# Swapping residues in a nanobody against a Leucobacter OB domain protein

The target is the transport-associated OB type 2 domain-containing protein from a Leucobacter species.

Target sequence: MATFAGDGNLFPVTHARPGSGGTVVATPIGNFESTMQVDSPSTVLVRPEDVQIVERHAGIESRVRSTFYYGATLEVELELGEVVVHATTAGTRAEQIAAGDLVGIRVAPDNVILLSGEGS

Starting nanobody, numbered sequentially rather than by an antibody scheme: QVQLQESGGGLVQAGDSLRLSCAASGRTSSINKMGWFRQAPGKEREFVAASSLSPYYADSVKGRFTISRNNAKNTVYLQMNSLKPEDTAVYYCVAGVNWPVEGDVDEGFNVYWGQGTQVTVSS

In silico complex, binder last:
């Protein structure tokens, strides 16, 4: 089950394999590719500003749960099953993104951070 | 660890209907999206329909095809009405966790594919 920990979205890794440009990981919300090469990743970290909100079919499908407008930025909570993902995007998008909307999320491989470590 | 069994393909005439079925078995508890792709000879595999948060269709099939799902049976159906010769293809069932309709769809890693069922529509 994924959580939000102050400075990022955290998803547990259930499986991992090498990909053509790094590492492909499976998480409860779907697969991600990262440019990092990590043998035994345990967690994906994605910062809210690195969550791209795209058309529903162009990413991992989600429903907008809520939006919070702060002028320069718009903070968006996205439901993916029982998981809530946090995104931060330009405030100018406040008129285009509303609670209840079906959207997609995408994360560029450079922004998929793989953590390995069982926490000592 | 998930197996998909497709059925319902065949040879029909233009204007006819067919209903495809795909049943998932095995470790299915995490599956939240099921759907269909198709591949005509010499062409790239293309998205047809998906059942997830709500039904979603490729433009070429909207209004003619209807996707539905029986969650208790982990089965997805594709009702194909008003079939045209250009609908001729191998239809593949896909099931898994939040797989994308565009871009690379990983096989066997949160995403599982059936072996395909042939649909042939003669004029």
């Amino acid at each position: 089950m994924a959580t939000f920990a102050g400075d990022g979205n955290l998803f547990p890794v259930t499986h991992a394999r090498p990909g053509s440009g790094g590492t492909v990981v499976a998480t409860p919300i779907g697969n991600f590719e990262s440019t990092m090469q990590v043998d035994s990743p345990s967690t994906v970290l994605v910062r809210p500003e690195d969550v791209q909100i795209v058309e529903r079919h162009a990413g991992i499908e989600s429903r907008v749960r809520s939006t919070f407008y702060y002028g320069a930025t718009l903070e968006v909570e996205l439901e993916l099953g029982e998981v809530v993902v946090h995104a931060t995007t330009a405030g100018t998008r406040a008129e285009q993104i509303a609670a209840g909307d079906l959207v997609g999320i995408r994360v560029a491989p450079d922004n998929v951070i793989l953590l390995s470590g069982e926490g000592s | 660890q998930v197996q998909l069994q497709e059925s319902g393909g065949g040879l029909v005439q233009a204007g006819d209907s067919l209903r495809l079925s795909c049943a998932a078995s095995g470790r299915t508890s995490s599956i939240n999206k099921m759907g269909w792709f198709r591949q005509a000879p010499g062409k790239e595999r293309e998205f047809v329909a998906a059942s997830s948060l709500s039904p979603y269709y490729a433009d070429s099939v909207k209004g003619r095809f209807t996707i539905s799902r029986n969650n208790a049976k982990n089965t997805v159906y594709l009702q194909m009405n008003s079939l045209k010769p250009e609908d001729t293809a191998v239809y593949y069932c896909v099931a898994g966790v939040n797989w994308p309709v565009e871009g690379d769809v990983d096989e066997g890693f949160n995403v599982y594919w059936g072996q395909g069922t042939q649909v042939t529509v003669s004029s």

Every structure and binding effect here is computed, not measured.

## 1. L53→R

Is the L53→R mutant predicted to improve on its parent, the starting design? No, it's a step backward. The binder's L53, in CDR2, rests against target E61 and L102, and with arginine there the complex cannot be placed reliably. A charge might seem suited to E61, but this spot probably prefers a compact, nonpolar side chain.

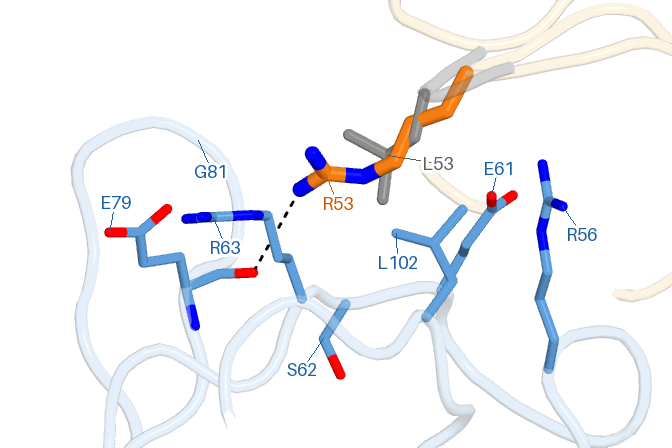
L53→R near target E61, S62 and L102, with the old side chain in gray, the new one in orange and target residues in blue. Only one of the repeated predictions is pictured each time, with dashes for its possible hydrogen bonds; the text follows the consensus of the predictions, so the two can differ.

## 2. S54→Y/D106→S

Can S54→Y/D106→S be regarded as beneficial for engaging the target? No, it is predicted to be highly detrimental. In the parent, CDR2's S54 hydrogen-bonds to target R56, and CDR3's D106 forms a salt bridge with target R17. The mutant has no trustworthy bound structure. Tyrosine may crowd a site that fits serine, and D106→S removes a charge, but their effects cannot be separated.

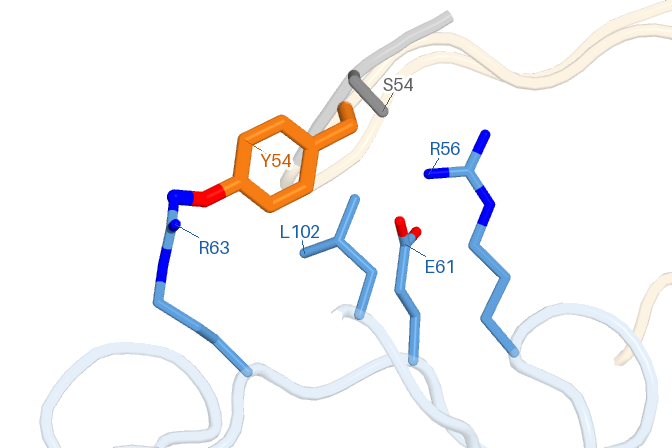
S54→Y with target R56, E61, R63 and L102.

## 3. Y56→D

Is the interaction likely to be reinforced by Y56→D? No, it is likely left as is. The binder's Y56, in CDR2, leans on target H57 and hydrogen-bonds to it. Aspartate does both and also touches target R56, while the binder's E102 gains a backbone hydrogen bond with H57. The aromatic ring appears dispensable, but the parent stays.

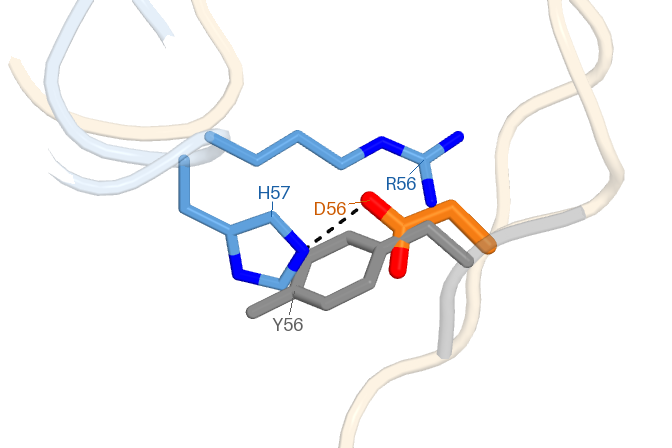
Y56→D beside target R56 and H57.

## 4. V101→T/N110→D

Does V101→T/N110→D give a better predicted binder than the parent? No, it's a step back. Within CDR3, V101 lies against target H57, and N110 hydrogen-bonds to target N31 and the backbone of T27. Both swaps roughly preserve shape, yet the mutant's placement becomes uncertain. Threonine adds polarity and aspartate cannot donate hydrogen bonds as asparagine does, so either could be responsible.

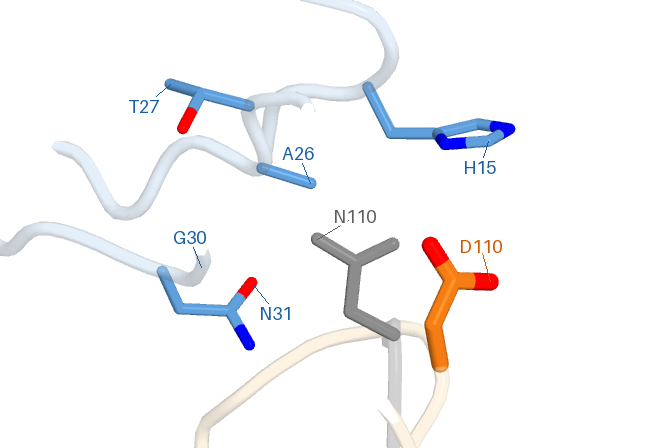
N110→D near target T27, G30 and N31.

## 5. P100→V

Does P100→V count as helpful for engaging the target? Yes, it is predicted to be beneficial. The binder's P100, in CDR3, has no lasting contact, whereas valine settles against target A58, G59 and I60. The binder's E107 also gains a backbone hydrogen bond to target R17.

The new nonpolar packing apparently outweighs the loss of the D106 salt bridge and of N110's hydrogen bonds. This mutant becomes the parent.

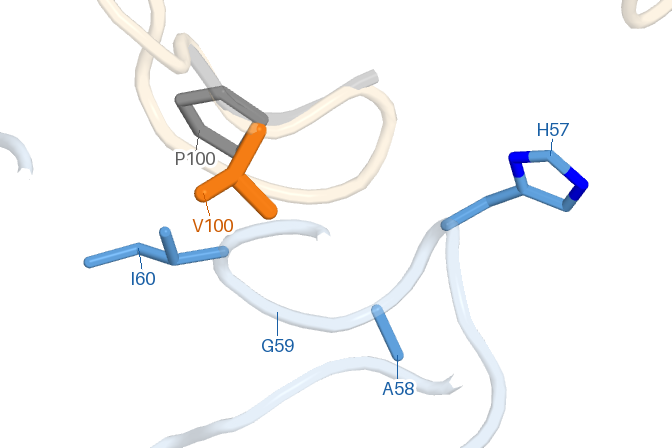
P100→V alongside target A58, G59 and I60.

## 6. L53→P

Is L53→P likely to strengthen the interaction? No, it likely undermines it. The binder's leucine now spans target E61, S62 and L102, but proline reaches only E61, and the neighboring S52 loses its hydrogen bond to that glutamate. Nonpolar character alone seems insufficient: proline is shorter and may also bend CDR2 unfavorably.

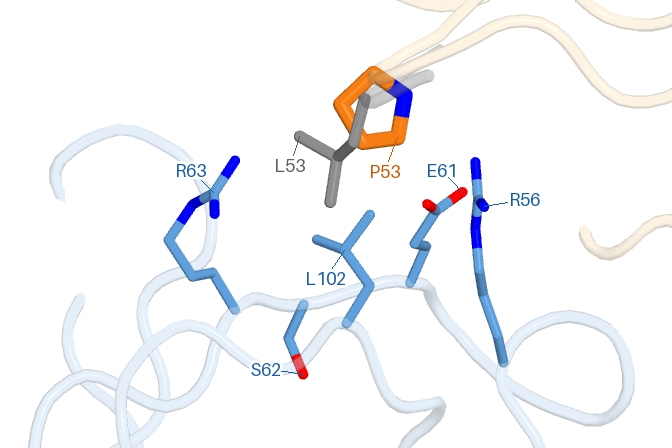
L53→P with target E61, S62 and L102.

## 7. E107→D

Is the E107→D mutant expected to bind better than the parent? Yes, it's an improvement. The parent's E107, in CDR3, makes a backbone hydrogen bond to target R17, while aspartate has no persistent contact. Elsewhere, the binder's N110 recovers its hydrogen bond to target N31. The shorter side chain may let the loop settle differently, though the contacts explain the gain only partly. The swap is carried forward.

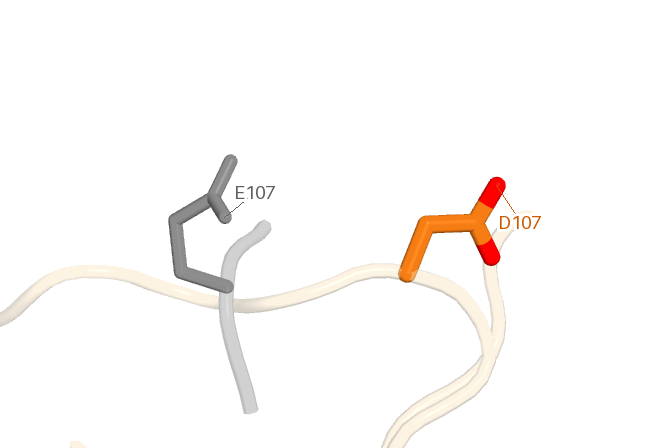
E107→D with the old binder laid onto the new pose and no target residue close enough to draw.

## 8. N98→R/F109→Y

Can N98→R/F109→Y be considered beneficial? No, its predicted effect is severely detrimental, and no dependable bound arrangement emerges. In the parent's CDR3, N98 hydrogen-bonds to the backbone of target I29 and touches I29 and I60. F109 nestles among target H15, A16, R17, V24, V25, A26 and N31, with a backbone hydrogen bond to N31. Both swaps enlarge side chains in seemingly snug places, and either may cause the damage.

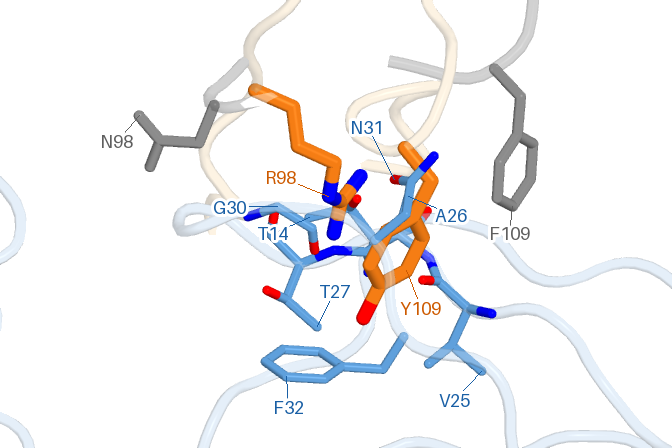
N98→R/F109→Y laid onto the parent's pose, near target V25, A26, T27 and N31.

## 9. V101→E

Is V101→E likely to reinforce the interaction? No, it likely weakens it. Glutamate at this CDR3 position still lies against target H57, as valine does, but the parent's salt bridge from K33, in CDR1, to target E61 disappears. The added negative charge may distract the lysine or shift the loop.

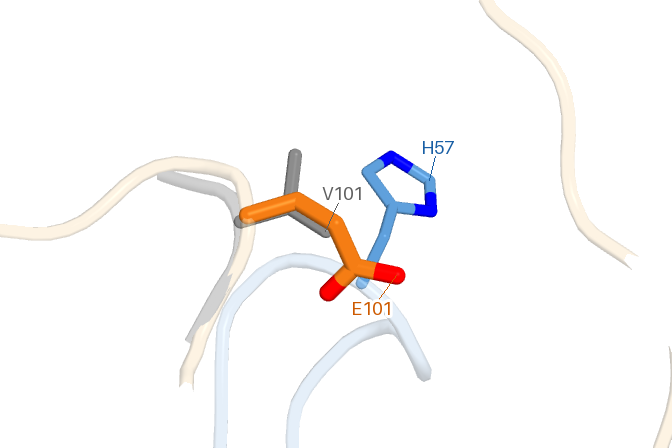
V101→E next to target H57.

## 10. D106→E

Is the D106→E mutant a predicted improvement over the parent? No, it's on par. The binder's D106 now only grazes target R17, and the longer glutamate reaches it to form a salt bridge. Such a pair may earn little because both charges are already well served by water. The parent is unchanged.

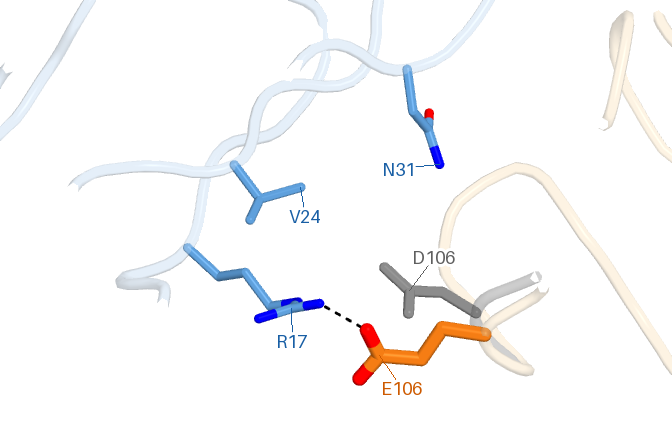
D106→E with target R17, V24 and N31.

## 11. D106→P/F109→D

Can D106→P/F109→D be seen as helping the binder engage? No, it is predicted to do great harm. Proline gives up the faint contact of D106 with target R17. Aspartate trades the broad footprint of F109 for packing and a hydrogen bond with target H15 alone. Farther off, the binder's L53 leaves target E61 and S62, and V100 leaves target I60. Losing the ring is a plausible cause, but proline could also distort CDR3.

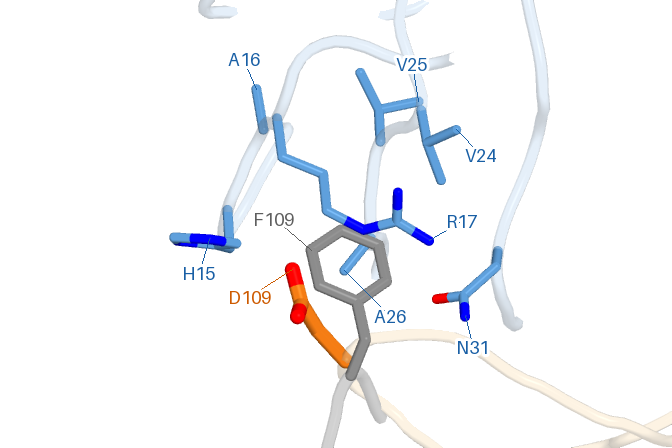
F109→D among target H15, A16, R17, V24, V25, A26 and N31.

## 12. V100→P/G103→A

Is the interaction likely to be strengthened by V100→P/G103→A? No, it is likely undermined. Restoring proline shrinks the contact with target A58, G59 and I60 to a brush against G59, and the binder's K33 loses its salt bridge to target E61. CDR3 position 103 has no stable contact as glycine or alanine. The result agrees with the earlier preference for V100, although alanine may contribute.

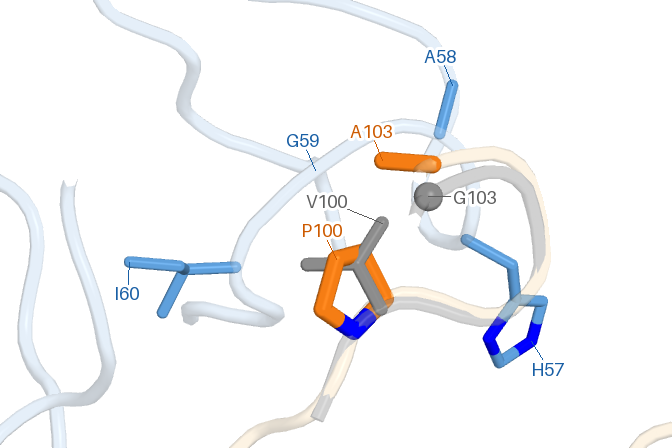
V100→P/G103→A near target H57, A58, G59 and I60.

## 13. Y56→L/D106→E

Does Y56→L/D106→E improve on the parent in predicted binding? Yes, it's a step forward. The binder's Y56 touches target R56 and H57. Leucine keeps only R56, and the binder's framework residue F47 now meets H57. E106 holds no steady contact, where D106 skimmed target R17.

Since D106→E alone is neutral in this same parent, leucine is the likelier source of the gain, perhaps by letting H57 approach F47. Both swaps enter the new parent.

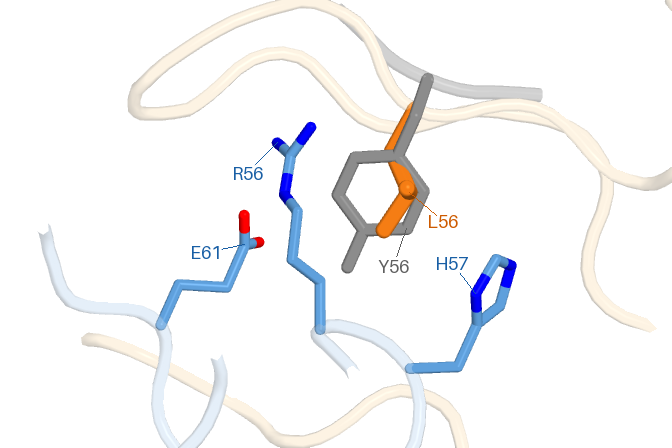
Y56→L with target R56, H57 and E61.

## 14. Y57→D/E102→K

Can Y57→D/E102→K be regarded as beneficial? No, it is predicted to be strongly detrimental. The binder's Y57, in CDR2, only just reaches target H57, and aspartate loses that touch. In CDR3, lysine keeps E102's packing and backbone hydrogen bond with H57, drops target A58 and gains a salt bridge with target E55. These modest changes don't explain so large a decline, and neither swap can be singled out.

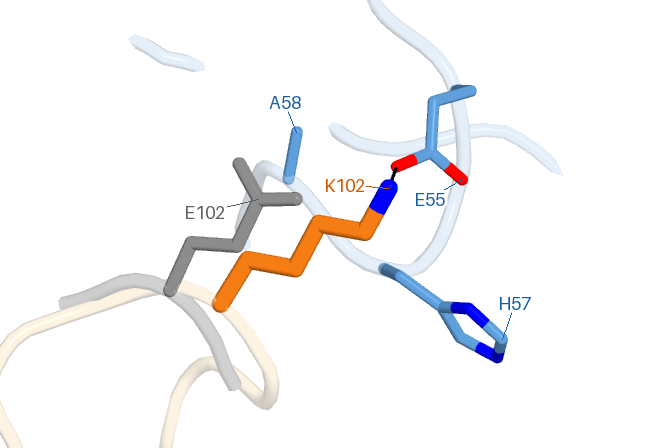
E102→K with target E55, H57 and A58.

## 15. K33→I

Is K33→I likely to reinforce the interaction? No, it likely undermines it badly. The binder's K33, in CDR1, forms a salt bridge with target E61, and the isoleucine mutant finds no convincing position on the target. Isoleucine offers neither reach nor charge, so it may leave the glutamate enclosed without a charged partner.

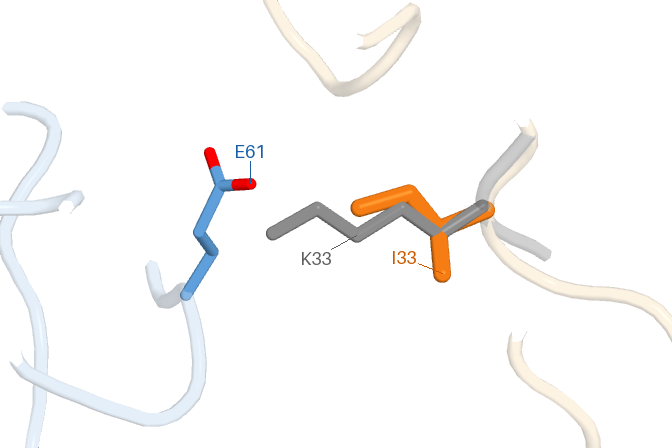
K33→I laid onto the parent's pose, beside target E61.

## 16. V101→I

Is the V101→I mutant expected to outdo the parent? No, the two are about level. Valine and isoleucine both rest on target H57, and the extra carbon finds no new partner. This CDR3 position seems content with either branched, nonpolar residue. The parent keeps valine.

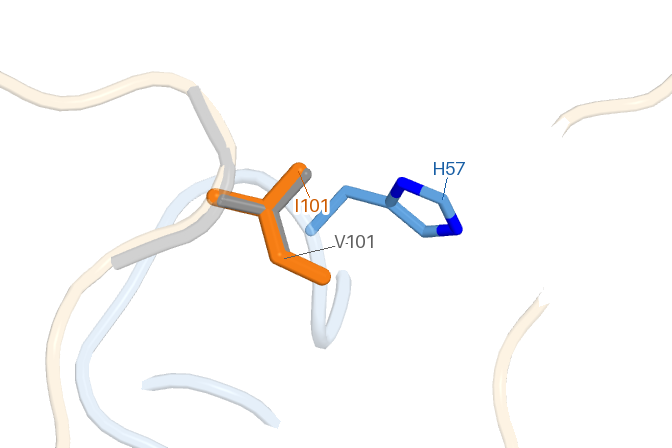
V101→I against target H57.

## 17. L56→N

Can L56→N be counted as beneficial? No, it is predicted to be detrimental. Asparagine keeps leucine's contact with target R56 and adds a hydrogen bond to target H57, but the binder's K33 loses its salt bridge to target E61. The new bond may favor an arrangement that costs the more valuable one. Polarity alone is an incomplete explanation, since aspartate earlier matches tyrosine here.

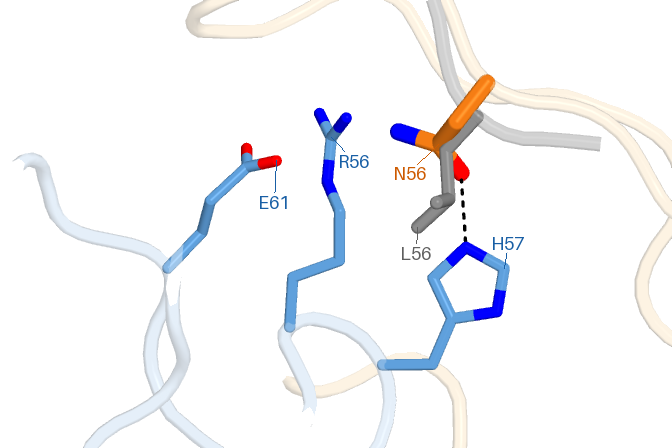
L56→N with target R56, H57 and E61.

## What the predictions favor

The best design is the mutant from step 13, carrying Y56→L/P100→V/D106→E/E107→D. It is predicted to bind far better than the starting nanobody, with a confidently modelled interface.

Final sequence: QVQLQESGGGLVQAGDSLRLSCAASGRTSSINKMGWFRQAPGKEREFVAASSLSPLYADSVKGRFTISRNNAKNTVYLQMNSLKPEDTAVYYCVAGVNWVVEGDVEDGFNVYWGQGTQVTVSS

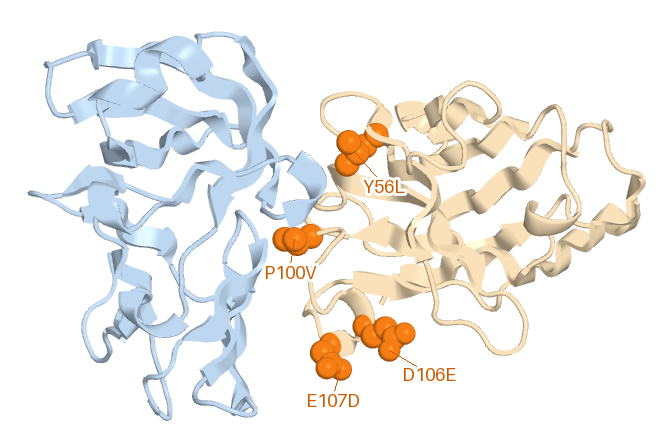
The final complex, with the target in pale blue, the binder in pale orange and side chains that differ from the start as orange spheres.

Around target E61, the predictions favor the binder's K33 as a positive partner, S52 as a hydrogen-bond partner, and leucine at 53 reaching across to target S62 and L102. The K33 salt bridge looks especially valuable, since several poorer mutants lose it without changing the lysine.

Along the target's R56–I60 stretch, they favor mostly nonpolar packing: the binder's L56 on R56, V100 on A58 through I60, and F47 with valine or isoleucine at 101 on H57. The binder's S54 and E102 add hydrogen bonds to R56 and H57, and N98 adds one to target I29. The target's strands around A16 and V25 hold the binder's F109, while D107 ends up with a backbone hydrogen bond to target R17. Keeping S54, N98, E102 and F109 is the cautious choice, though each is changed only alongside another swap.

The predictions argue against isoleucine at binder position 33, arginine or proline at 53, asparagine at 56, proline at 100 and glutamate at 101. They give little reward for a salt bridge from 106 to target R17, and favor preserving the pairing with target E61 and close nonpolar packing over simply adding polar contacts.